# Design review: a minibinder against a Romboutsia DUF5655 domain-containing protein

Target sequence: MDSTAIYLKSKLNLNNFTLVKTTSNKFVAFKCLYKYTKCIYINIFDDYIEIKIDKVFDNKYFFNGIERLLISKKFFDNIDDSINYIQKNLAV

Starting binder sequence: VEVQLSPDTKLVVRREGKLVFFRFLDKNGRIVDKLIRPASDIFPGGEVEIIFDGRTHTVPVPKHNQ

Co-folded model of the target and the binder:
Amino acid sequence: MDSTAIYLKSKLNLNNFTLVKTTSNKFVAFKCLYKYTKCIYINIFDDYIEIKIDKVFDNKYFFNGIERLLISKKFFDNIDDSINYIQKNLAV
Amino acid sequence: VEVQLSPDTKLVVRREGKLVFFRFLDKNGRIVDKLIRPASDIFPGGEVEIIFDGRTHTVPVPKHNQ
């Protein structure tokens, strides 16, 4: 089990977001809001952490059923900086 | 795959091609939350951990369309 991932998981206050760990190094925090799901993708690599913030739309007007809007993509070489950024975005 | 996460919430996990759908259902079977992920984020492992209401659930994900 990746110690970085364990540390990060232990430090987050999820604020009613659901957290899914898909692999040892990948997490998604998400919450379904009005008209879209806010997703925070947390990808942990050996030398850095990648954080992506996404809005995922399930809107019948687009007819494909799914539309995504990448809000931000940031890289952190310091885990505590990444945690602060994630925590800021766990607000609704 | 279906997992009862709490008295009020059931998780249904389906694979549809290259996508995995996580559907969170209330007591009435209505979708109250949803997550869609590429299968490449989950495999080859084939399991996900879901932290829901402070509890951790290990949920297998179908390898094939289901």

Every structure and every change in binding described here is a computed prediction, not a measurement.

## Strands 4 and 5 around target Thr18, Val20 and Thr22

Step 1 swaps binder arginine 37 to leucine and valine 48 to glycine, and predicted affinity moves downward. In the starting design, Arg37 lies against target Tyr41, near the like charge of target Arg68, while Val48 covers target Val20 and Thr22. The variant cannot be placed reliably. Glycine plausibly costs both nonpolar contact and strand stability, but the two swaps are not separated here.

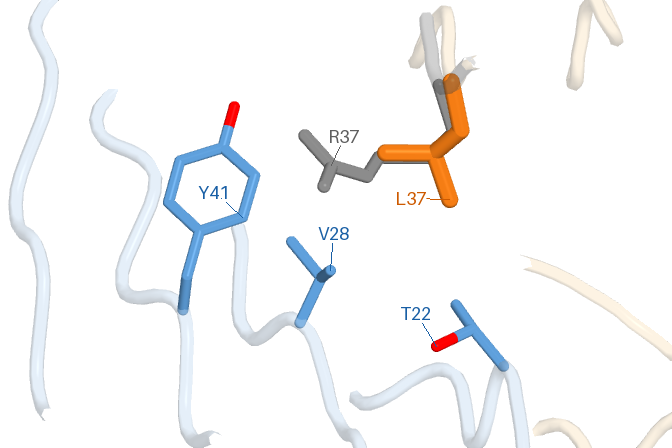
Arginine 37 to leucine, with the old side chain gray, the new one orange, and target Thr22, Val28 and Tyr41 blue. These views use one predicted model apiece and draw its polar contacts as dashes; some don't hold up in repeat predictions, and the text doesn't count them.

Step 2 changes the binder by glutamate 47 to asparagine and isoleucine 50 to valine. What follows for modelled binding is no net effect. Either residue at 47 only grazes target Thr22, and Val50 reaches target Val20 as isoleucine does. The starting design remains the running best.

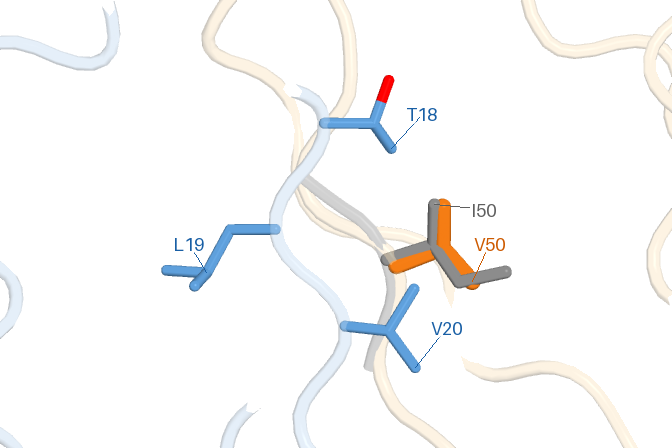
Isoleucine 50 to valine beside target Thr18, Leu19 and Val20.

In step 3, the binder carrying only isoleucine 50 to valine is computed to bind comparably to the running best. The contact with target Val20 survives the loss of a carbon. Binder Asp33 loses its packing against target Cys32, and binder Asp41 its backbone hydrogen bond to target Thr22, at no evident cost. The swap is not kept.

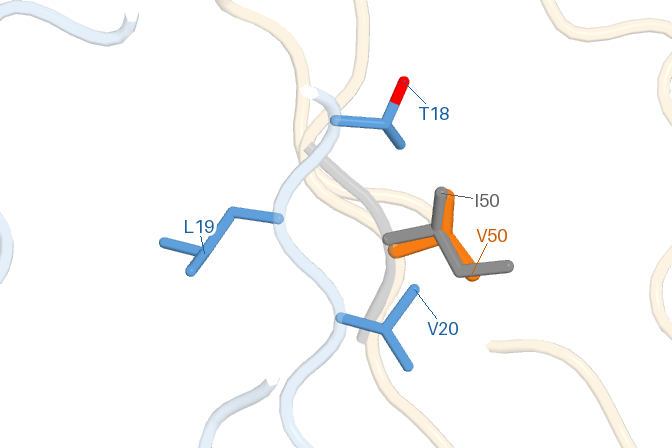
Isoleucine 50 to valine as a single swap, with target Thr18, Leu19 and Val20.

Step 4, phenylalanine 52 to histidine, is worth a look because it improves predicted binding. Binder Phe52 only brushes target Thr18, whereas His52 rests against it and forms a hydrogen bond. A smaller ring with polar nitrogens seems the better partner for a threonine hydroxyl, although contacts also shift elsewhere. This variant becomes the running best.

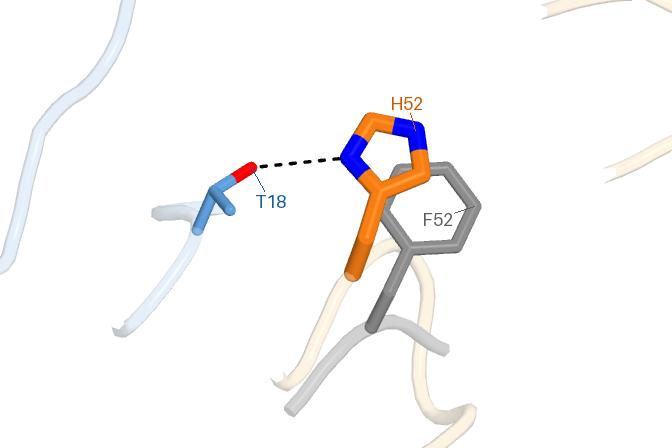
Phenylalanine 52 to histidine next to target Thr18.

Step 5 swaps arginine 37 to leucine and phenylalanine 43 to proline, and per the model, binding moves upward. Binder Arg37 lies against target Val28 and Tyr41, while Leu37 only skims target Thr22 and Val28. In the binder's loop, Phe43 has no consistent partner, but Pro43 takes over from Ile42 in contacting target Thr22. A stiffer loop or the removal of charge beside a nonpolar patch could explain the gain. Both swaps are carried forward.

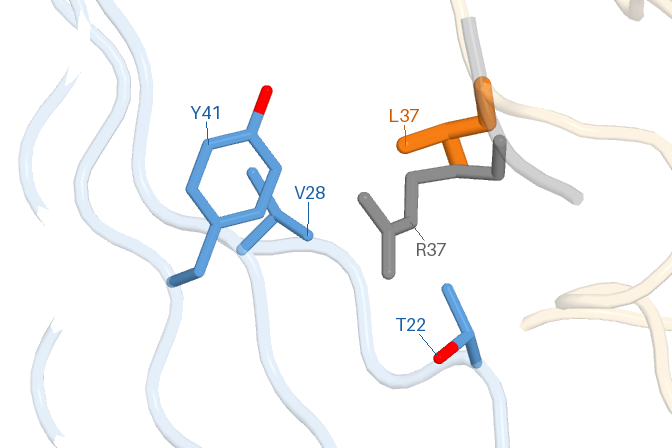
Arginine 37 to leucine among target Thr22, Val28 and Tyr41.

## Strand 4 beside target Asp58 and Phe30

Under step 6, lysine 34 to tyrosine and aspartate 41 to asparagine, predicted affinity falls. The salt bridges from binder Lys34 to target Asp58 and from binder Asp41 to target Lys26 disappear. Tyr34 settles against target Cys32, Thr37 and Asp58, with hydrogen bonds to target Thr37 and the backbone of target Val56, while Asn41 hardly reaches target Thr22. The added contacts apparently cannot replace the charge pairs.

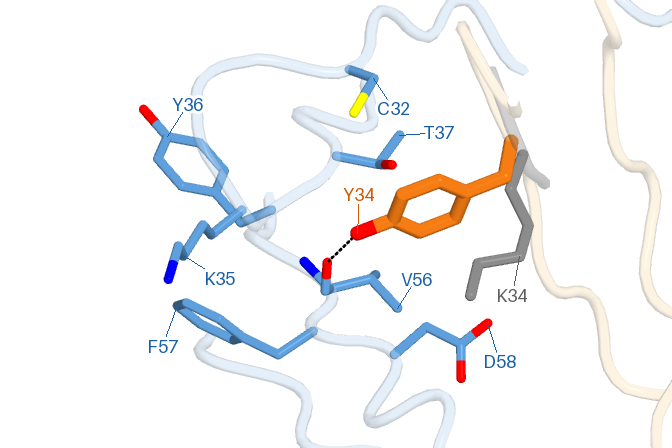
Lysine 34 to tyrosine, with target residues including Cys32, Thr37, Val56 and Asp58.

Step 7 changes leucine 35 to lysine and leucine 37 to alanine. What follows for computed binding is severe impairment. Binder Leu35 normally sits on target Val20, Val28 and Phe30, with Leu37 at the fringe of that patch. The variant has no dependable bound structure. Burying a charge there is the likeliest problem, though the alanine may contribute.

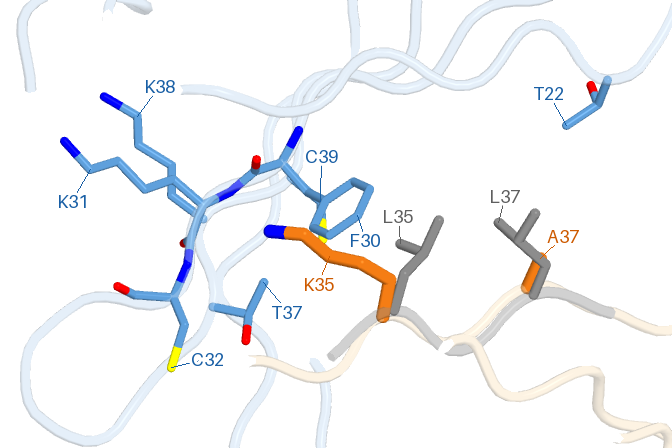
Leucine 35 to lysine and leucine 37 to alanine, overlaid on the running best's pose near target Thr22, Phe30, Cys32 and Cys39.

In step 8, the binder carrying leucine 19 to methionine and lysine 34 to glutamate compares unfavorably with the running best in the model. Binder position 19 makes no lasting target contact with either side chain. Glu34 gives up the salt bridge to target Asp58 and only grazes target Thr37, so the charge reversal is the more probable cause.

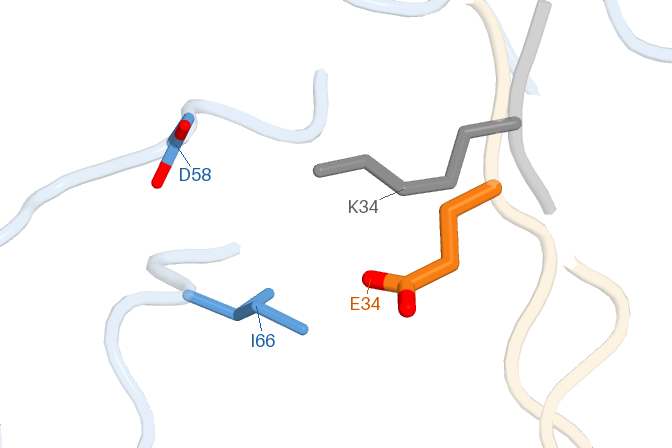
Lysine 34 to glutamate near target Asp58 and Ile66.

## Target Ile66 and the strand from Leu19 to Thr22

Step 9, valine 48 to glutamate, deserves a look because it impairs predicted binding. Binder Val48 touches target Val20, whereas Glu48 meets target Thr22 instead. Nearby contacts rearrange, with binder Phe22 reaching target Val20 and binder Ile42 replacing Pro43 at target Thr22. This single swap suggests that position 48 needs a nonpolar side chain suited to a strand.

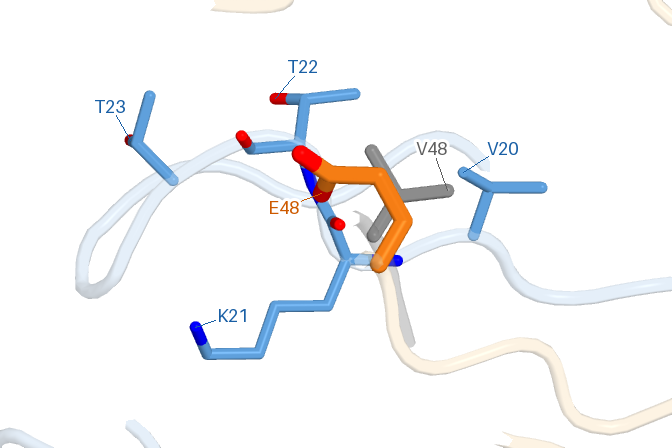
Valine 48 to glutamate opposite target Val20, Lys21, Thr22 and Thr23.

Step 10 swaps isoleucine 36 to valine and isoleucine 50 to valine, and modelled binding moves upward. Val36 keeps the contact with target Ile66 and the backbone hydrogen bond to target Arg68, and Val50 stays on target Val20, so these contacts do not explain the gain. Elsewhere, binder Asp33 gains target Lys31 and binder Val48 gains target Thr22, while binder Ile51 leaves target Leu14. The neutral result for Val50 in step 3 points toward Val36, but comes from a different background. Both valines join the running best.

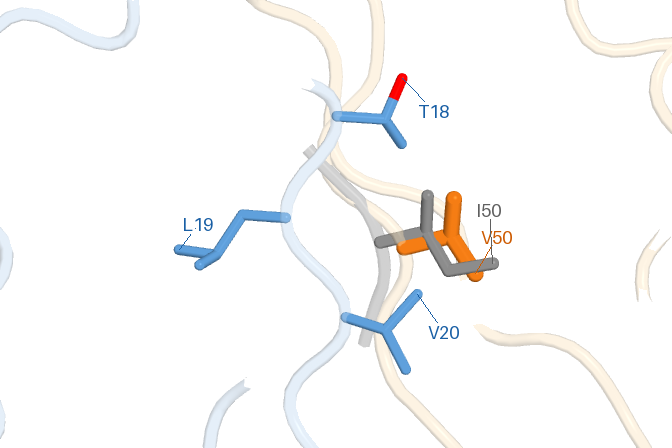
Isoleucine 50 to valine facing target Thr18, Leu19 and Val20.

Under step 11, lysine 34 to serine and glutamate 49 to leucine, expected affinity moves downward. Leu49 preserves both the backbone pairing and the packing that Glu49 has with target Lys21. Ser34 loses the salt bridge to target Asp58 and only skims target Phe30, Cys32 and Thr37. As in steps 6 and 8, the decline accompanies the loss of binder Lys34, again alongside another swap.

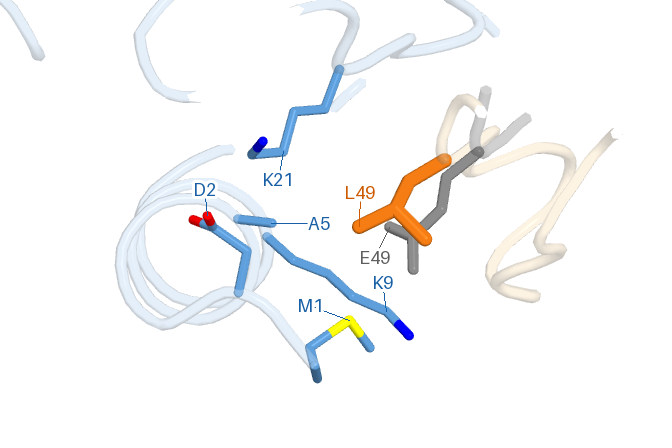
Glutamate 49 to leucine, with target Met1, Asp2, Ala5, Lys9 and Lys21.

Step 12 changes the binder by phenylalanine 21 to valine, and the predicted consequence is weaker binding. Phe21 reaches from strand 3 to target Ile66, a gap that valine appears too short to span. Binder Asp33 also loses its packing against target Phe30 and Lys31, so the ring may help seat the neighboring strand.

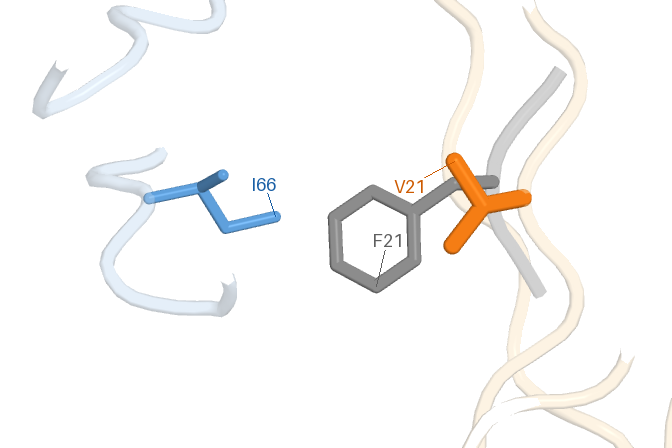
Phenylalanine 21 to valine near target Ile66.

In step 13, the binder carrying isoleucine 51 to glutamate is computed to bind less well than the running best. Ile51 lies against target Lys9 and Leu19. Glu51 keeps the backbone hydrogen bond with target Leu19, touches target Leu14 and forms a salt bridge with target Lys9, but gives up the original packing. Binder Phe21 also leaves target Ile66. The new charge pair is probably worth less than the nonpolar cover it replaces.

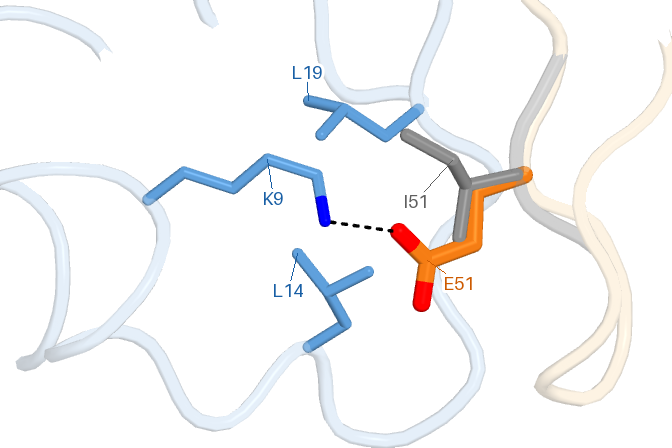
Isoleucine 51 to glutamate among target Lys9, Leu14 and Leu19.

## The target's Val20, Val28 and Phe30 patch and its Lys26 rim

Step 14, leucine 35 to methionine with valine 50 to phenylalanine, merits attention because it greatly impairs modelled binding. Met35 still meets target Val20, Val28 and Phe30, and Phe50 still meets target Val20, so their partners alone do not explain the drop. Binder Phe24 loses target Thr18 and binder Val48 loses target Thr22, although binder His52 regains its hydrogen bond to target Thr18. The added bulk may disturb a close fit.

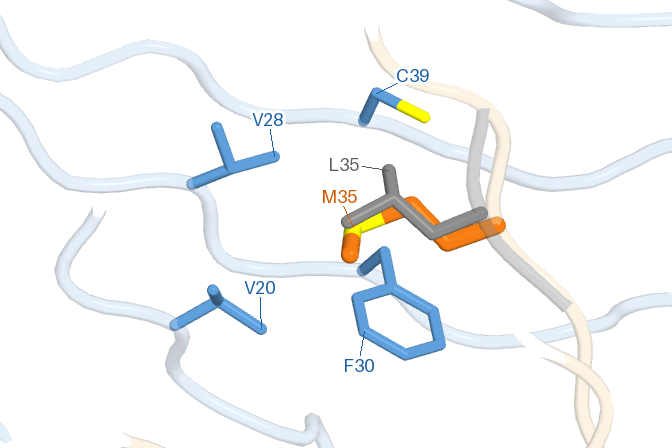
Leucine 35 to methionine against target Val20, Val28, Phe30 and Cys39.

Step 15 swaps leucine 35 to phenylalanine and leucine 37 to glutamate, and per the model, binding moves sharply downward. Phe35 retains target Val28 and Phe30 but loses Val20. Glu37 replaces leucine's glancing contacts with packing against target Thr22 and a salt bridge to target Lys26. Meanwhile, binder Phe21 parts from target Ile66, and binder Asp33 from target Phe30 and Lys31. Either the rigid ring or the new charge could be shifting strand 4.

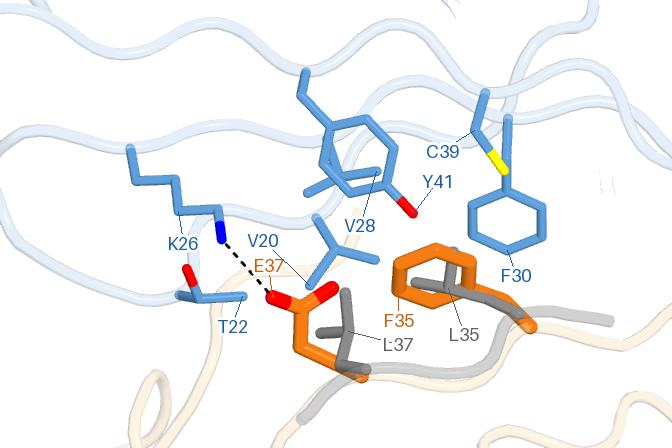
Leucine 35 to phenylalanine and leucine 37 to glutamate, with target residues including Val20, Thr22, Lys26, Val28 and Phe30.

Under step 16, aspartate 41 to glutamine and proline 43 to arginine, predicted affinity declines. Gln41 loses aspartate's salt bridge to target Lys26 and only brushes target Thr22 and Thr23. Arg43 gives up proline's contact with target Thr22 and finds no stable partner. Either loss could matter, as could a more positive loop near a target lysine.

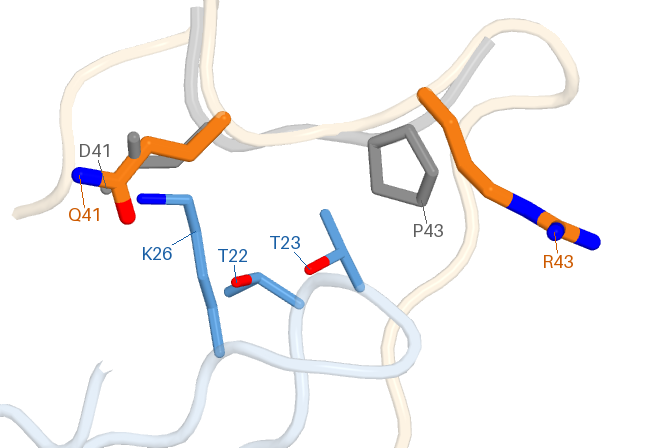
Aspartate 41 to glutamine and proline 43 to arginine beside target Thr22, Thr23 and Lys26.

Step 17 changes phenylalanine 24 to glutamine and valine 50 to serine. What follows for computed binding is a large impairment. In the running best, Phe24 covers target Thr18 and Phe30, and Val50 covers target Val20. The variant's placement is too uncertain to read contacts from, but making both side chains polar probably erodes the hydrophobic center of the interface.

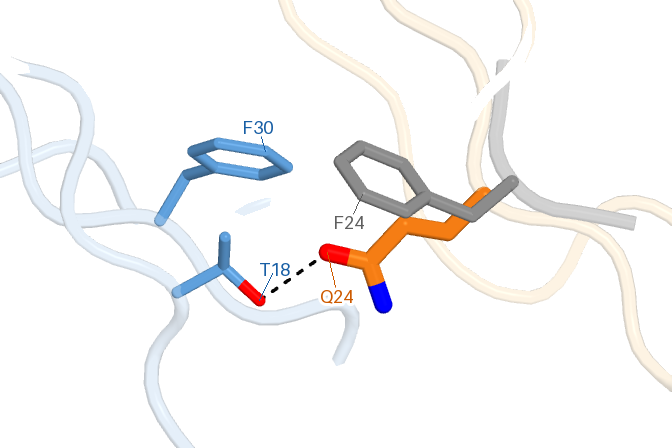
Phenylalanine 24 to glutamine near target Thr18 and Phe30.

## The interface as a whole

The best design overall comes from step 10 and is predicted to bind far better than the start. It carries isoleucine 36 to valine, arginine 37 to leucine, phenylalanine 43 to proline, isoleucine 50 to valine and phenylalanine 52 to histidine.

Final binder sequence: VEVQLSPDTKLVVRREGKLVFFRFLDKNGRIVDKLVLPASDIPPGGEVEVIHDGRTHTVPVPKHNQ

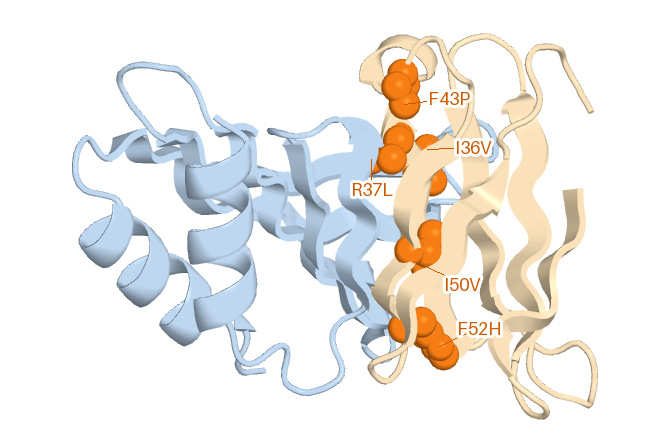
The final complex, with the target pale blue, the binder pale orange and the side chains that differ from the start as orange spheres.

The predictions favor a closely fitted nonpolar surface over target Val20, Val28 and Phe30, supplied by binder Phe24, Leu35, Val48 and Val50. Isoleucine is also tolerated at 50. Around this center, they favor binder Phe21 and Val36 against target Ile66, a hydrophobic Ile51 against target Lys9 and Leu19, and histidine over phenylalanine at 52 beside target Thr18. Backbone hydrogen bonds pair binder positions 49 and 51 with target Lys21 and Leu19, and binder Asp33 hydrogen-bonds to the backbone of target Cys32.

At the rim, the favored pattern is a positive residue at binder 34 for target Asp58, a negative one at binder 41 for target Lys26, and binder Leu37 together with Pro43, all on evidence from paired swaps. The predictions argue against glutamate at 48 or 51, even where it adds a salt bridge, and against shortening Phe21. Their steepest losses come with paired swaps that replace Leu35 or make positions 24 and 50 polar, so they favor keeping charge, polarity and extra bulk out of the center.